The antibody in this study covered a largely helical face of a TetR family transcriptional regulator from Pseudomonadota, together with a few stretches of loop. Both the structures and the verdicts on binding came from computation, and nothing was measured.

The target sequence: MEISDLLRHRIIKSRMAQRTEKADEAATDLWAQMAVQIISIVGEDGFNSLYARSVFLTQSAFPWLVAGLVSAQNDRQFLELKTSLEGQTPAEASAANSLLLITFTDILAALIGEQLTTNVLRSAWDIDAAGSLGEELINV

The starting Fv: VH: EVKLQESGPSLVKPSQTLSLTCSVTGDSISSGYWSWIRQFPGNRLEYMGFVDALGWTYYNPSLKSRISITRDTSKNQYYLDLNSVTTEDTAVYYCANSNLEYWGQGTTVTVSS VL: DIELTQSPATLSVTPGNSVSISCRASQSLQVSEEINLLFWYQQKSHESPRLLIKYNSELLSGIPSRFSGSGSGTDFTLSINSVETEDLAVYFCQQSYRHPLTFGGGTKLEIK

Predicted starting complex, target first:
């Protein structure tokens, strides 16, 4: 049985595709927005463990990614990621962050469930309020 | 240029531990991550796992209870230990860098009584 | 685990002709419109595998331009245009989308 593309995965790829030219800025924006919501569910230590594991696993495909710890200081949370992405072509940076988000949310979904994980992304990234393609995908 | 070289015994008895060393020159194992891959008779390749710059490890679940990958950054070497081997572990063992671009030449390990 | 199925298992060709080698993934390896996490290796007799193509599209430095990758998602093809005798080898696909990393079963290219 083949695995169909999950709605969550389609949302992630779509959000990165919207800002491919500025993949480093898109990445830090999306991660910062998502981190607020996820920390409220799993705690800061929980978020840091998932994030570090996700970077570690994603390095197999994109070995130039730097594993940084997420600190209590929000303004430094994703600096290592941003710097790593700035050194790459826009297409490769966008692909790396897409896989990183997919990897992270795959692990999260295994812990808290697919529906809650997807709803966290929709809420954090304000998909339904924008009347976007995301609303159409979710209703299907 | 990065060079990797495997070393260790070519013959191991069943139930023993297979221990291999990968010696790296031309790059430091203090950065990136460093892999072990094996190739069975008949060409099938199996990714075994890696150790990263901080000493953290990933192991293929098919091997998780038997495999250990460690390193010694002062010698620029990393190691494979595979416990409780059987004849099905007979293979060519390779070490490789993080993007699997540079591979050692491989070392043949036969598991036989 | 992501299974990679290669076909054919063996392929025999006269030098100068072109060949195609198929790799099918049990799930999509596409991470963005342009990037699929599928890699191609060449292994000559008594040698270690050599990386040829990254992301199914990017030739590594020093690899002849007669090698190319095509396809996307779950279906990928390695093409060798105007095969030369030095291309005698086993060819593997490999995915980096999800751990454990996995390889295809290999395709042996024989030269007649």
């Amino acid at each position: 049985m083949e695995i169909s593309d999950l709605l969550r995965h389609r949302i992630i790829k779509s959000r990165m595709a919207q800002r491919t030219e500025k993949a480093d800025e898109a990445a830090t924006d999306l991660w910062a927005q998502m981190a607020v919501q996820i920390i409220s569910i799993v705690g800061e230590d929980g978020f840091n463990s998932l994030y570090a594991r996700s970077v570690f696993l994603t390095q197999s495909a994109f070995p130039w990614l730097v594993a940084g710890l997420v600190s209590a200081q929000n303004d430094r949370q994703f600096l290592e990621l941003k710097t790593s992405l700035e050194g790459q072509t826009p297409a490769e940076a966008s692909a790396a962050n897409s896989l990183l988000l997919i990897t992270f949310t795959d692990i999260l979904a295994a812990l808290i469930g697919e529906q809650l994980t997807t709803n966290v992304l929709r809420s954090a990234w304000d998909i339904d309020a924008a009347g976007s393609l995301g609303e159409e995908l979710i209703n299907v | 240029e990065v060079k990797l070289q495997e070393s260790g015994p070519s013959l191991v008895k069943p139930s023993q531990t297979l221990s291999l060393t990968c010696s790296v020159t031309g790059d430091s194992i203090s950065s990136g991550y460093w892999s072990w891959i094996r190739q069975f008779p008949g060409n099938r390749l199996e990714y075994m796992g890696f150790v990263d710059a901080l000493g953290w490890t990933y192991y293929n679940p098919s091997l998780k209870s038997r495999i250990s990958i460690t390193r010694d950054t002062s010698k620029n070497q990393y190691y494979l230990d595979l416990n409780s081997v059987t004849t099905e572990d007979t293979a060519v063992y390779y070490c490789a860098n993080s993007n699997l671009e540079y591979w050692g030449q491989g070392t043949t390990v036969t598991v036989s009584s | 685990d992501i299974e990679l199925t290669q076909s054919p298992a063996t392929l025999s060709v006269t030098p100068g002709n072109s060949v195609s080698i198929s790799c099918r993934a049990s799930q999509s390896l596409q991470v963005s419109e342009e990037i699929n996490l599928l890699f191609w290796y060449q292994q000559k007799s008594h040698e270690s595998p050599r990386l040829l193509i990254k992301y199914n599209s990017e030739l590594l430095s020093g690899i002849p331009s007669r090698f190319s990758g095509s396809g996307s998602g779950t279906d990928f093809t390695l093409s060798i245009n105007s095969v030369e005798t030095e291309d005698l080898a086993v060819y593997f696909c490999q995915q980096s989308y999800r751990h454990p990393l996995t390889f295809g079963g290999g395709t042996k290219l024989e030269i007649k």

Numbering runs sequentially along each chain, not by an antibody scheme. Antibody residues are marked VH or VL, and residues introduced without a chain belong to the target. Each round modified the best design so far, called the reference.

## Round 1: VH 98

We began with VH serine 98 to proline, in CDR-H3, where the serine only grazed Ser60 and Pro63. In silico, the mutation left affinity about the same, and it was set aside. The proline just brushed Pro63, so probably little was at stake.

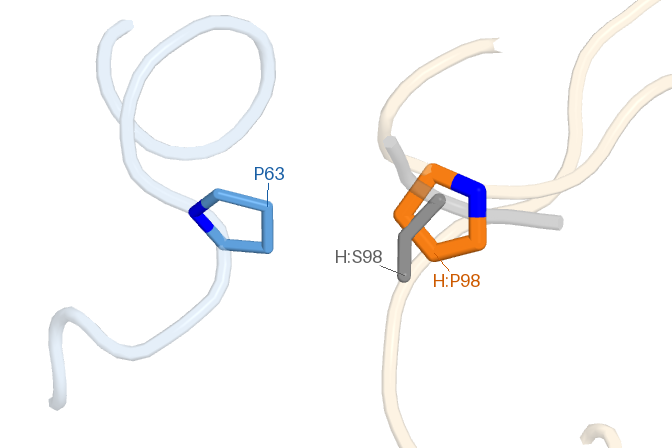
VH serine 98 to proline beside Pro63, with the old side chain gray, the new one orange and target residues blue, as in all the close-ups. Dashes in these pictures mark polar contacts in a single prediction; the description keeps to bonds found in a majority of the models.

## Round 2: VL 55

Next came VL tyrosine 55 to tryptophan, in CDR-L2. The tyrosine lay against Phe62 and Glu92, hydrogen-bonding to the latter. What the mutation produced was essentially unaltered predicted binding, so the reference stood.

Tryptophan kept only the packing with Glu92, and the salt bridge from VL Arg98 to Asp106 also disappeared. Apparently neither polar link was essential.

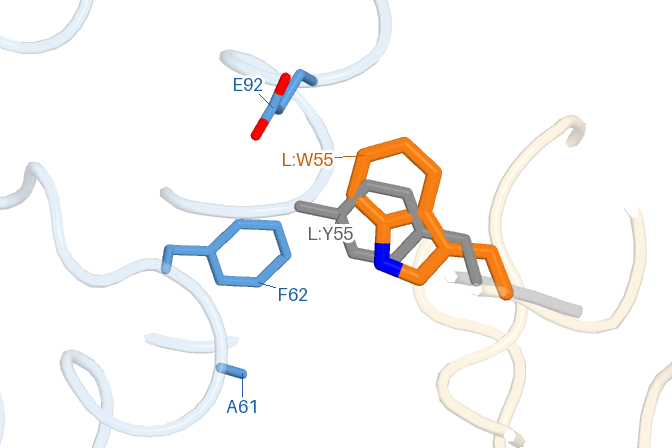
VL tyrosine 55 to tryptophan, with Ala61, Phe62 and Glu92.

## Round 3: VH 57 and VL 96

This round paired VH threonine 57 to phenylalanine with VL serine 96 to leucine. The threonine, in CDR-H2, skimmed Arg53 and Phe56, while the CDR-L3 serine rested against Ala61. With both mutations, modelled binding came out about equal to the reference, and neither was kept.

VH Phe57 hydrogen-bonded to Arg53 through its backbone, and VL Leu96 still met Ala61. VH Tyr33 gained contacts with Phe56 and Gln59, but several contacts with Ser60 vanished. Gains and losses may have cancelled.

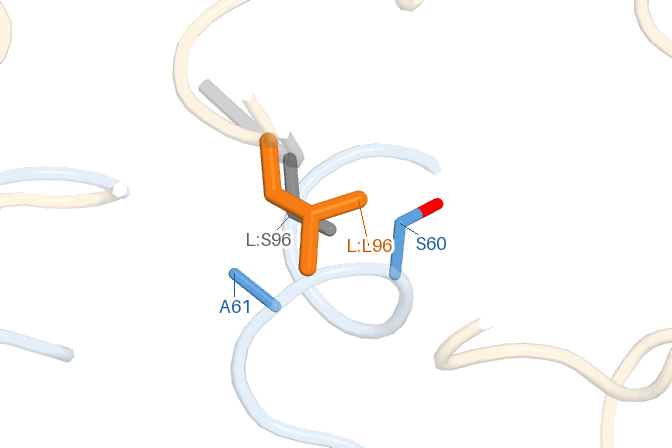
VL serine 96 to leucine, with Ser60 and Ala61.

## Round 4: VH 52 and VL 97

Here the mutations were VH aspartate 52 to asparagine, in CDR-H2, and VL tyrosine 97 to glutamine, in CDR-L3. The original residues touched Phe56 and Leu99, respectively. Adding the pair was predicted to make binding far weaker, and it was dropped.

The complex could not be placed reliably. Taking an aromatic ring away from Leu99 might have hurt, as might removing the aspartate's charge, but the two could not be separated.

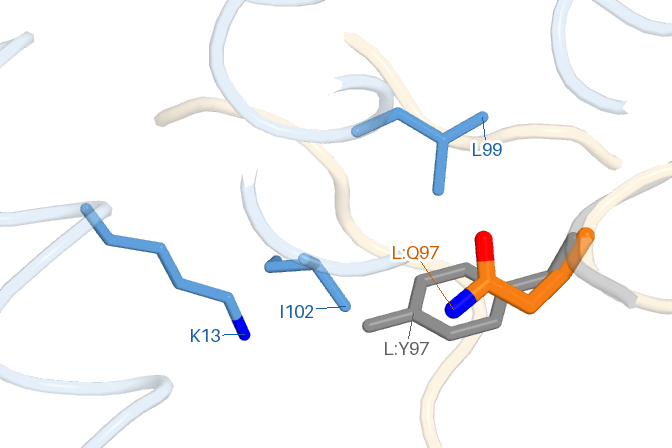
VL tyrosine 97 to glutamine, laid onto the earlier design's pose, with Lys13, Leu99 and Ile102.

## Round 5: VL 32 and VL 55

VL serine 32 to phenylalanine, in CDR-L1, came with VL tyrosine 55 to arginine. The serine touched Ala95, and the tyrosine Phe62 and Glu92. Introducing both kept predicted affinity roughly where it was, and the reference stayed.

VL Phe32 spread across Met16, Ala91, Ser94 and Ala95. VL Arg55 lay along Phe62, hydrogen-bonded to the Ala61 backbone and formed a salt bridge with Glu92. These added contacts did not explain the flat result.

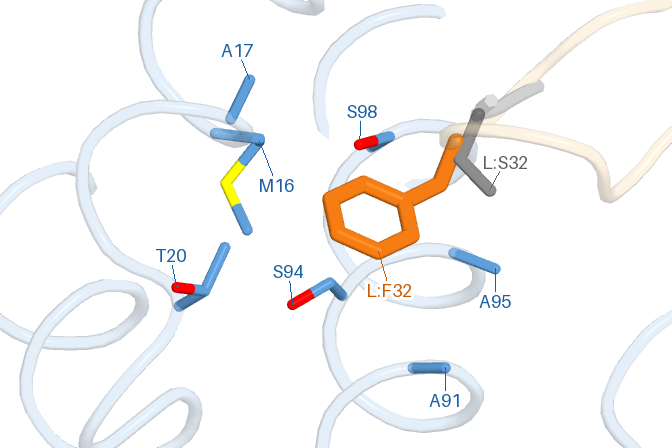
VL serine 32 to phenylalanine, with nearby residues including Met16, Ala91, Ser94 and Ala95.

## Round 6: VH 58 and VH 98

VH tyrosine 58 to aspartate was combined with VH serine 98 to proline. The tyrosine, in CDR-H2, leaned on Phe56 and Leu57, and the serine grazed Ser60 and Pro63. Against the target, this form performed better in the predictions and became the reference.

VH Asp58 formed a salt bridge with Arg53, while the proline only skimmed Ser60. Since proline alone had been neutral, the aspartate was the likely source of the gain, probably by complementing the arginine's positive charge.

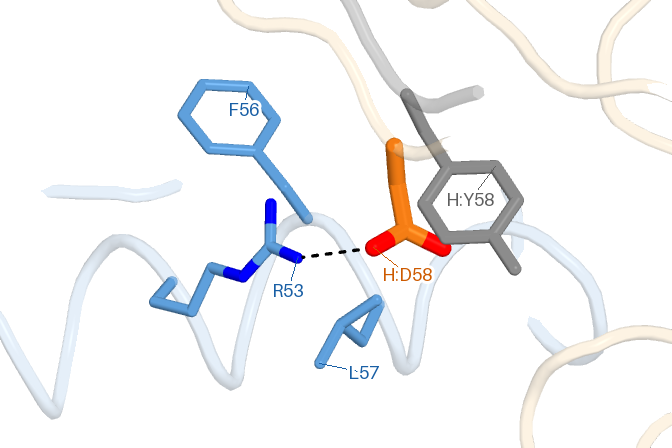
VH tyrosine 58 to aspartate, with Arg53, Phe56 and Leu57.

## Round 7: VL 31

We turned to VL valine 31 to isoleucine, in CDR-L1, where the valine nestled among Ala95, Ser98 and Leu99. In silico, the mutation raised affinity, and it was carried forward.

Isoleucine met the same residues, and its extra carbon plausibly filled this mostly nonpolar spot more snugly. Nearby, VL Tyr97 gained a hydrogen bond to Lys13, while VL Ser32 lost touch with Ala95.

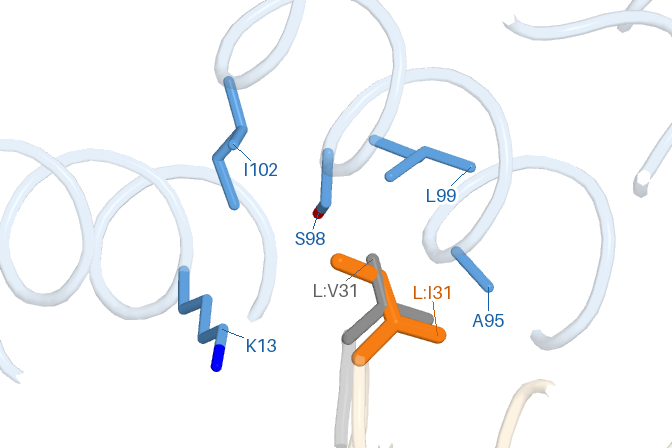
VL valine 31 to isoleucine, with Lys13, Ala95, Ser98, Leu99 and Ile102.

## Round 8: VH 32 and VL 31

VH glycine 32 to asparagine, in CDR-H1, accompanied VL isoleucine 31 to asparagine. The glycine lay at the fringe of Phe56 and Gln59, and the isoleucine against Ala95, Ser98 and Leu99. What the pair produced was much weaker predicted binding, and it was discarded.

No dependable pose emerged. A polar amide would plausibly suit the spot beside Leu99 poorly, although the VH mutation could have contributed too.

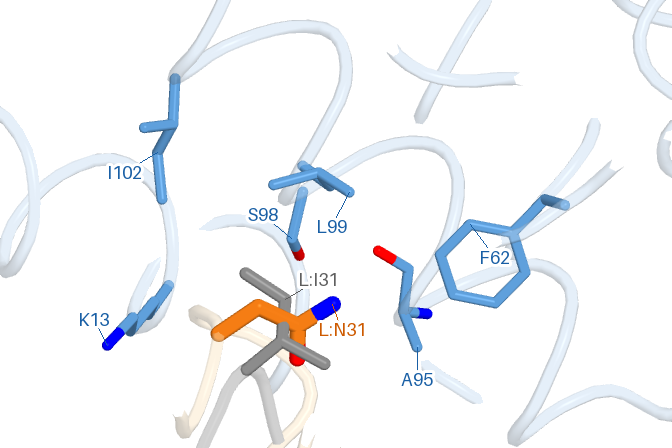
VL isoleucine 31 to asparagine, laid onto the earlier design's pose, with neighbors including Ala95, Ser98 and Leu99.

## Round 9: VL 57

VL serine 57 to asparagine altered a CDR-L2 residue with no consistent target contact. With it, computed binding came out level with the reference, which remained in place. The asparagine found no steady partner either, presumably being too distant.

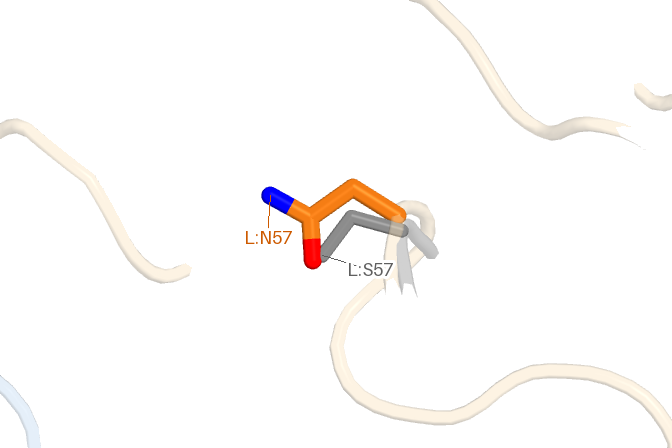
VL serine 57 to asparagine, with no target residue near enough to draw.

## Round 10: VH 54

VH leucine 54 to threonine shortened a CDR-H2 side chain that sat against Phe56. Adding it made no real difference to predicted binding, and it was not retained.

Threonine scarcely reached Phe56, and a backbone hydrogen bond from VH Thr57 to Arg53 was lost. The leucine thus seemed a dispensable part of the cover over that ring.

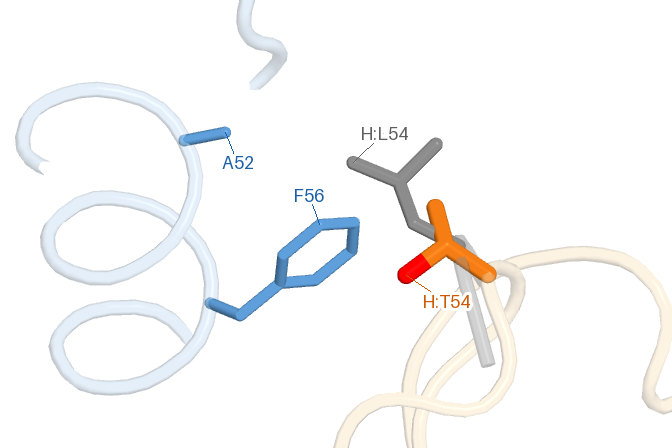
VH leucine 54 to threonine, with Ala52 and Phe56.

## Round 11: VL 98

VL arginine 98 to tyrosine replaced the CDR-L3 residue that formed a salt bridge with Asp106. Introducing it kept modelled affinity about the same, so the arginine stayed.

Tyrosine reached Ile3 instead, and the VH Thr57 bond to Arg53 again disappeared. Either the salt bridge was worth little or the new nonpolar contact compensated.

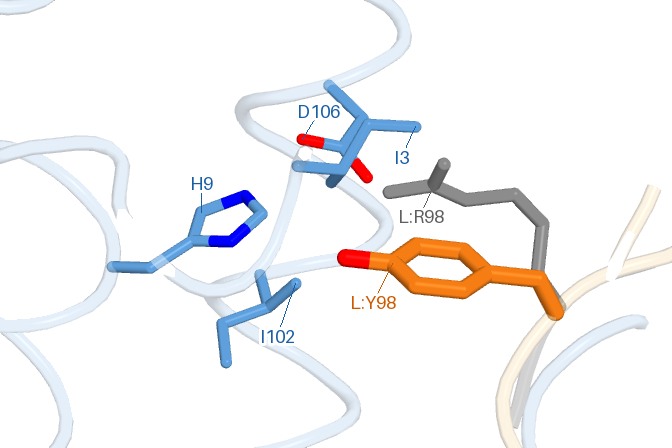
VL arginine 98 to tyrosine, with Ile3, His9, Ile102 and Asp106.

## Round 12: VH 32 and VL 35

VH glycine 32 to valine came with VL isoleucine 35 to tyrosine. The glycine brushed Phe56 and Gln59, while the isoleucine, in CDR-L1, touched Glu92 and Ala95. This form was predicted to perform better against the target, and it became the reference.

VL Tyr35 covered Ala91 as well as Glu92 and Ala95, whereas VH Val32 made no lasting contact. Elsewhere, VH Tyr33 gained a hydrogen bond to the Phe56 backbone, and VL Tyr55 lost its bond to Glu92. The broad ring may have suited the small alanines, but valine could have helped by shaping its loop, so the credit remained shared.

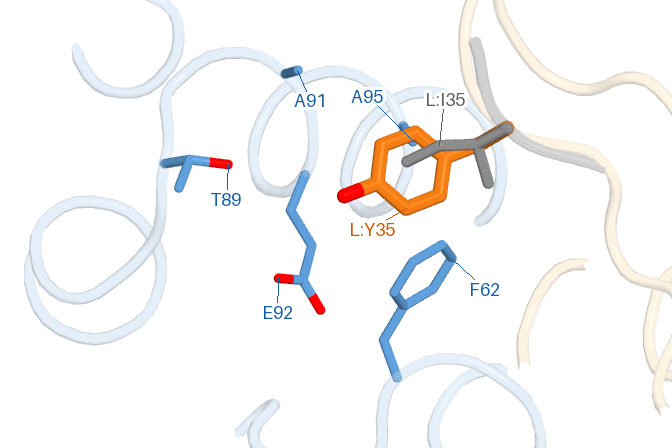
VL isoleucine 35 to tyrosine, with Phe62, Thr89, Ala91, Glu92 and Ala95.

## Round 13: VL 35

VL tyrosine 35 to glutamate exchanged the ring over Ala91, Glu92 and Ala95 for an acid. In silico, the mutation lowered affinity sharply, and the tyrosine was kept.

There was no trustworthy pose to inspect. Glutamate probably repelled Glu92 while giving up the nonpolar cover that both isoleucine and tyrosine had supplied.

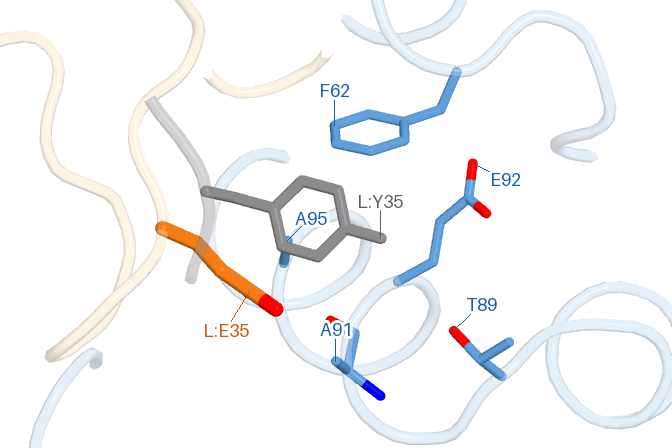
VL tyrosine 35 to glutamate, with Phe62, Thr89, Ala91, Glu92 and Ala95.

## Round 14: VH 50 and VL 30

VH phenylalanine 50 to tryptophan, in CDR-H2, was joined by VL glutamine 30 to arginine, in CDR-L1. The phenylalanine touched Leu57, and the glutamine's backbone hydrogen-bonded to Lys13. What these produced was far weaker predicted binding, and both were rejected.

VH Trp50 met Phe56 and Leu57, and VL Arg30 preserved the backbone bond. However, VH Ala53 and VH Leu54 came off Phe56, and VH Tyr33 lost its hydrogen bond there. The larger ring may have crowded the site, or the arginine may have been repelled by Lys13.

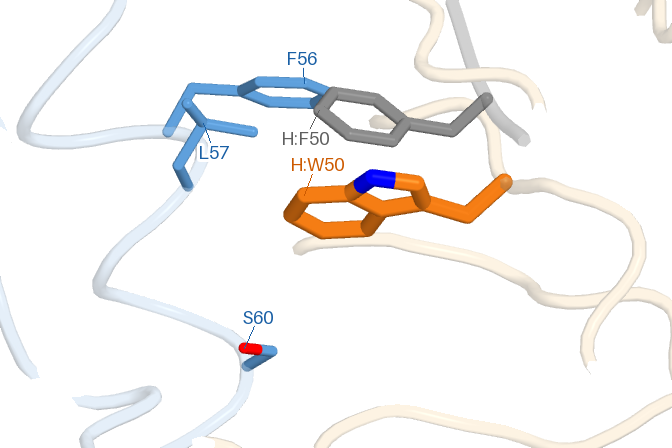
VH phenylalanine 50 to tryptophan, with Phe56, Leu57 and Ser60.

## What the target asked for

The best design was the one from round 12: VH: EVKLQESGPSLVKPSQTLSLTCSVTGDSISSVYWSWIRQFPGNRLEYMGFVDALGWTDYNPSLKSRISITRDTSKNQYYLDLNSVTTEDTAVYYCANPNLEYWGQGTTVTVSS VL: DIELTQSPATLSVTPGNSVSISCRASQSLQISEEYNLLFWYQQKSHESPRLLIKYNSELLSGIPSRFSGSGSGTDFTLSINSVETEDLAVYFCQQSYRHPLTFGGGTKLEIK

It carried VH Val32, VH Asp58, VH Pro98, VL Ile31 and VL Tyr35. Its interface was modelled with confidence, and its predicted binding far exceeded that of the starting Fv.

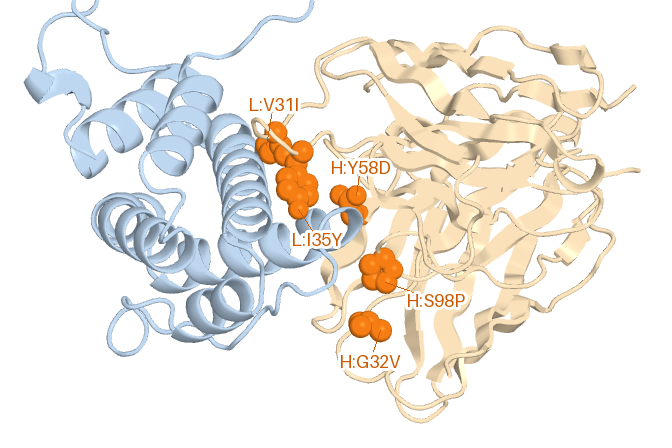
The whole final complex, with the target pale blue, the antibody pale orange and side chains that differ from the start as orange spheres.

On the VH side, the predictions favored an acid at VH 58 facing Arg53. Beside it, VH Tyr33, VH Phe50 and VH residues 52 to 54 enclosed Phe56 and Leu57. On the VL side, they favored a branched hydrophobe at VL 31, isoleucine over valine, against Ala95 and Leu99, and nonpolar bulk at VL 35, with tyrosine in the best design. VL Tyr97 and the VL 30 backbone held Lys13. VH 54, VL 55, VL 57 and VL 98 tolerated the substitutions tried.

The clearest thing to avoid was an acid at VL 35, next to Glu92. The predictions also argued against amides at VH 52 with VL 97, asparagines at VH 32 with VL 31, and VH Trp50 with VL Arg30, though only as pairs.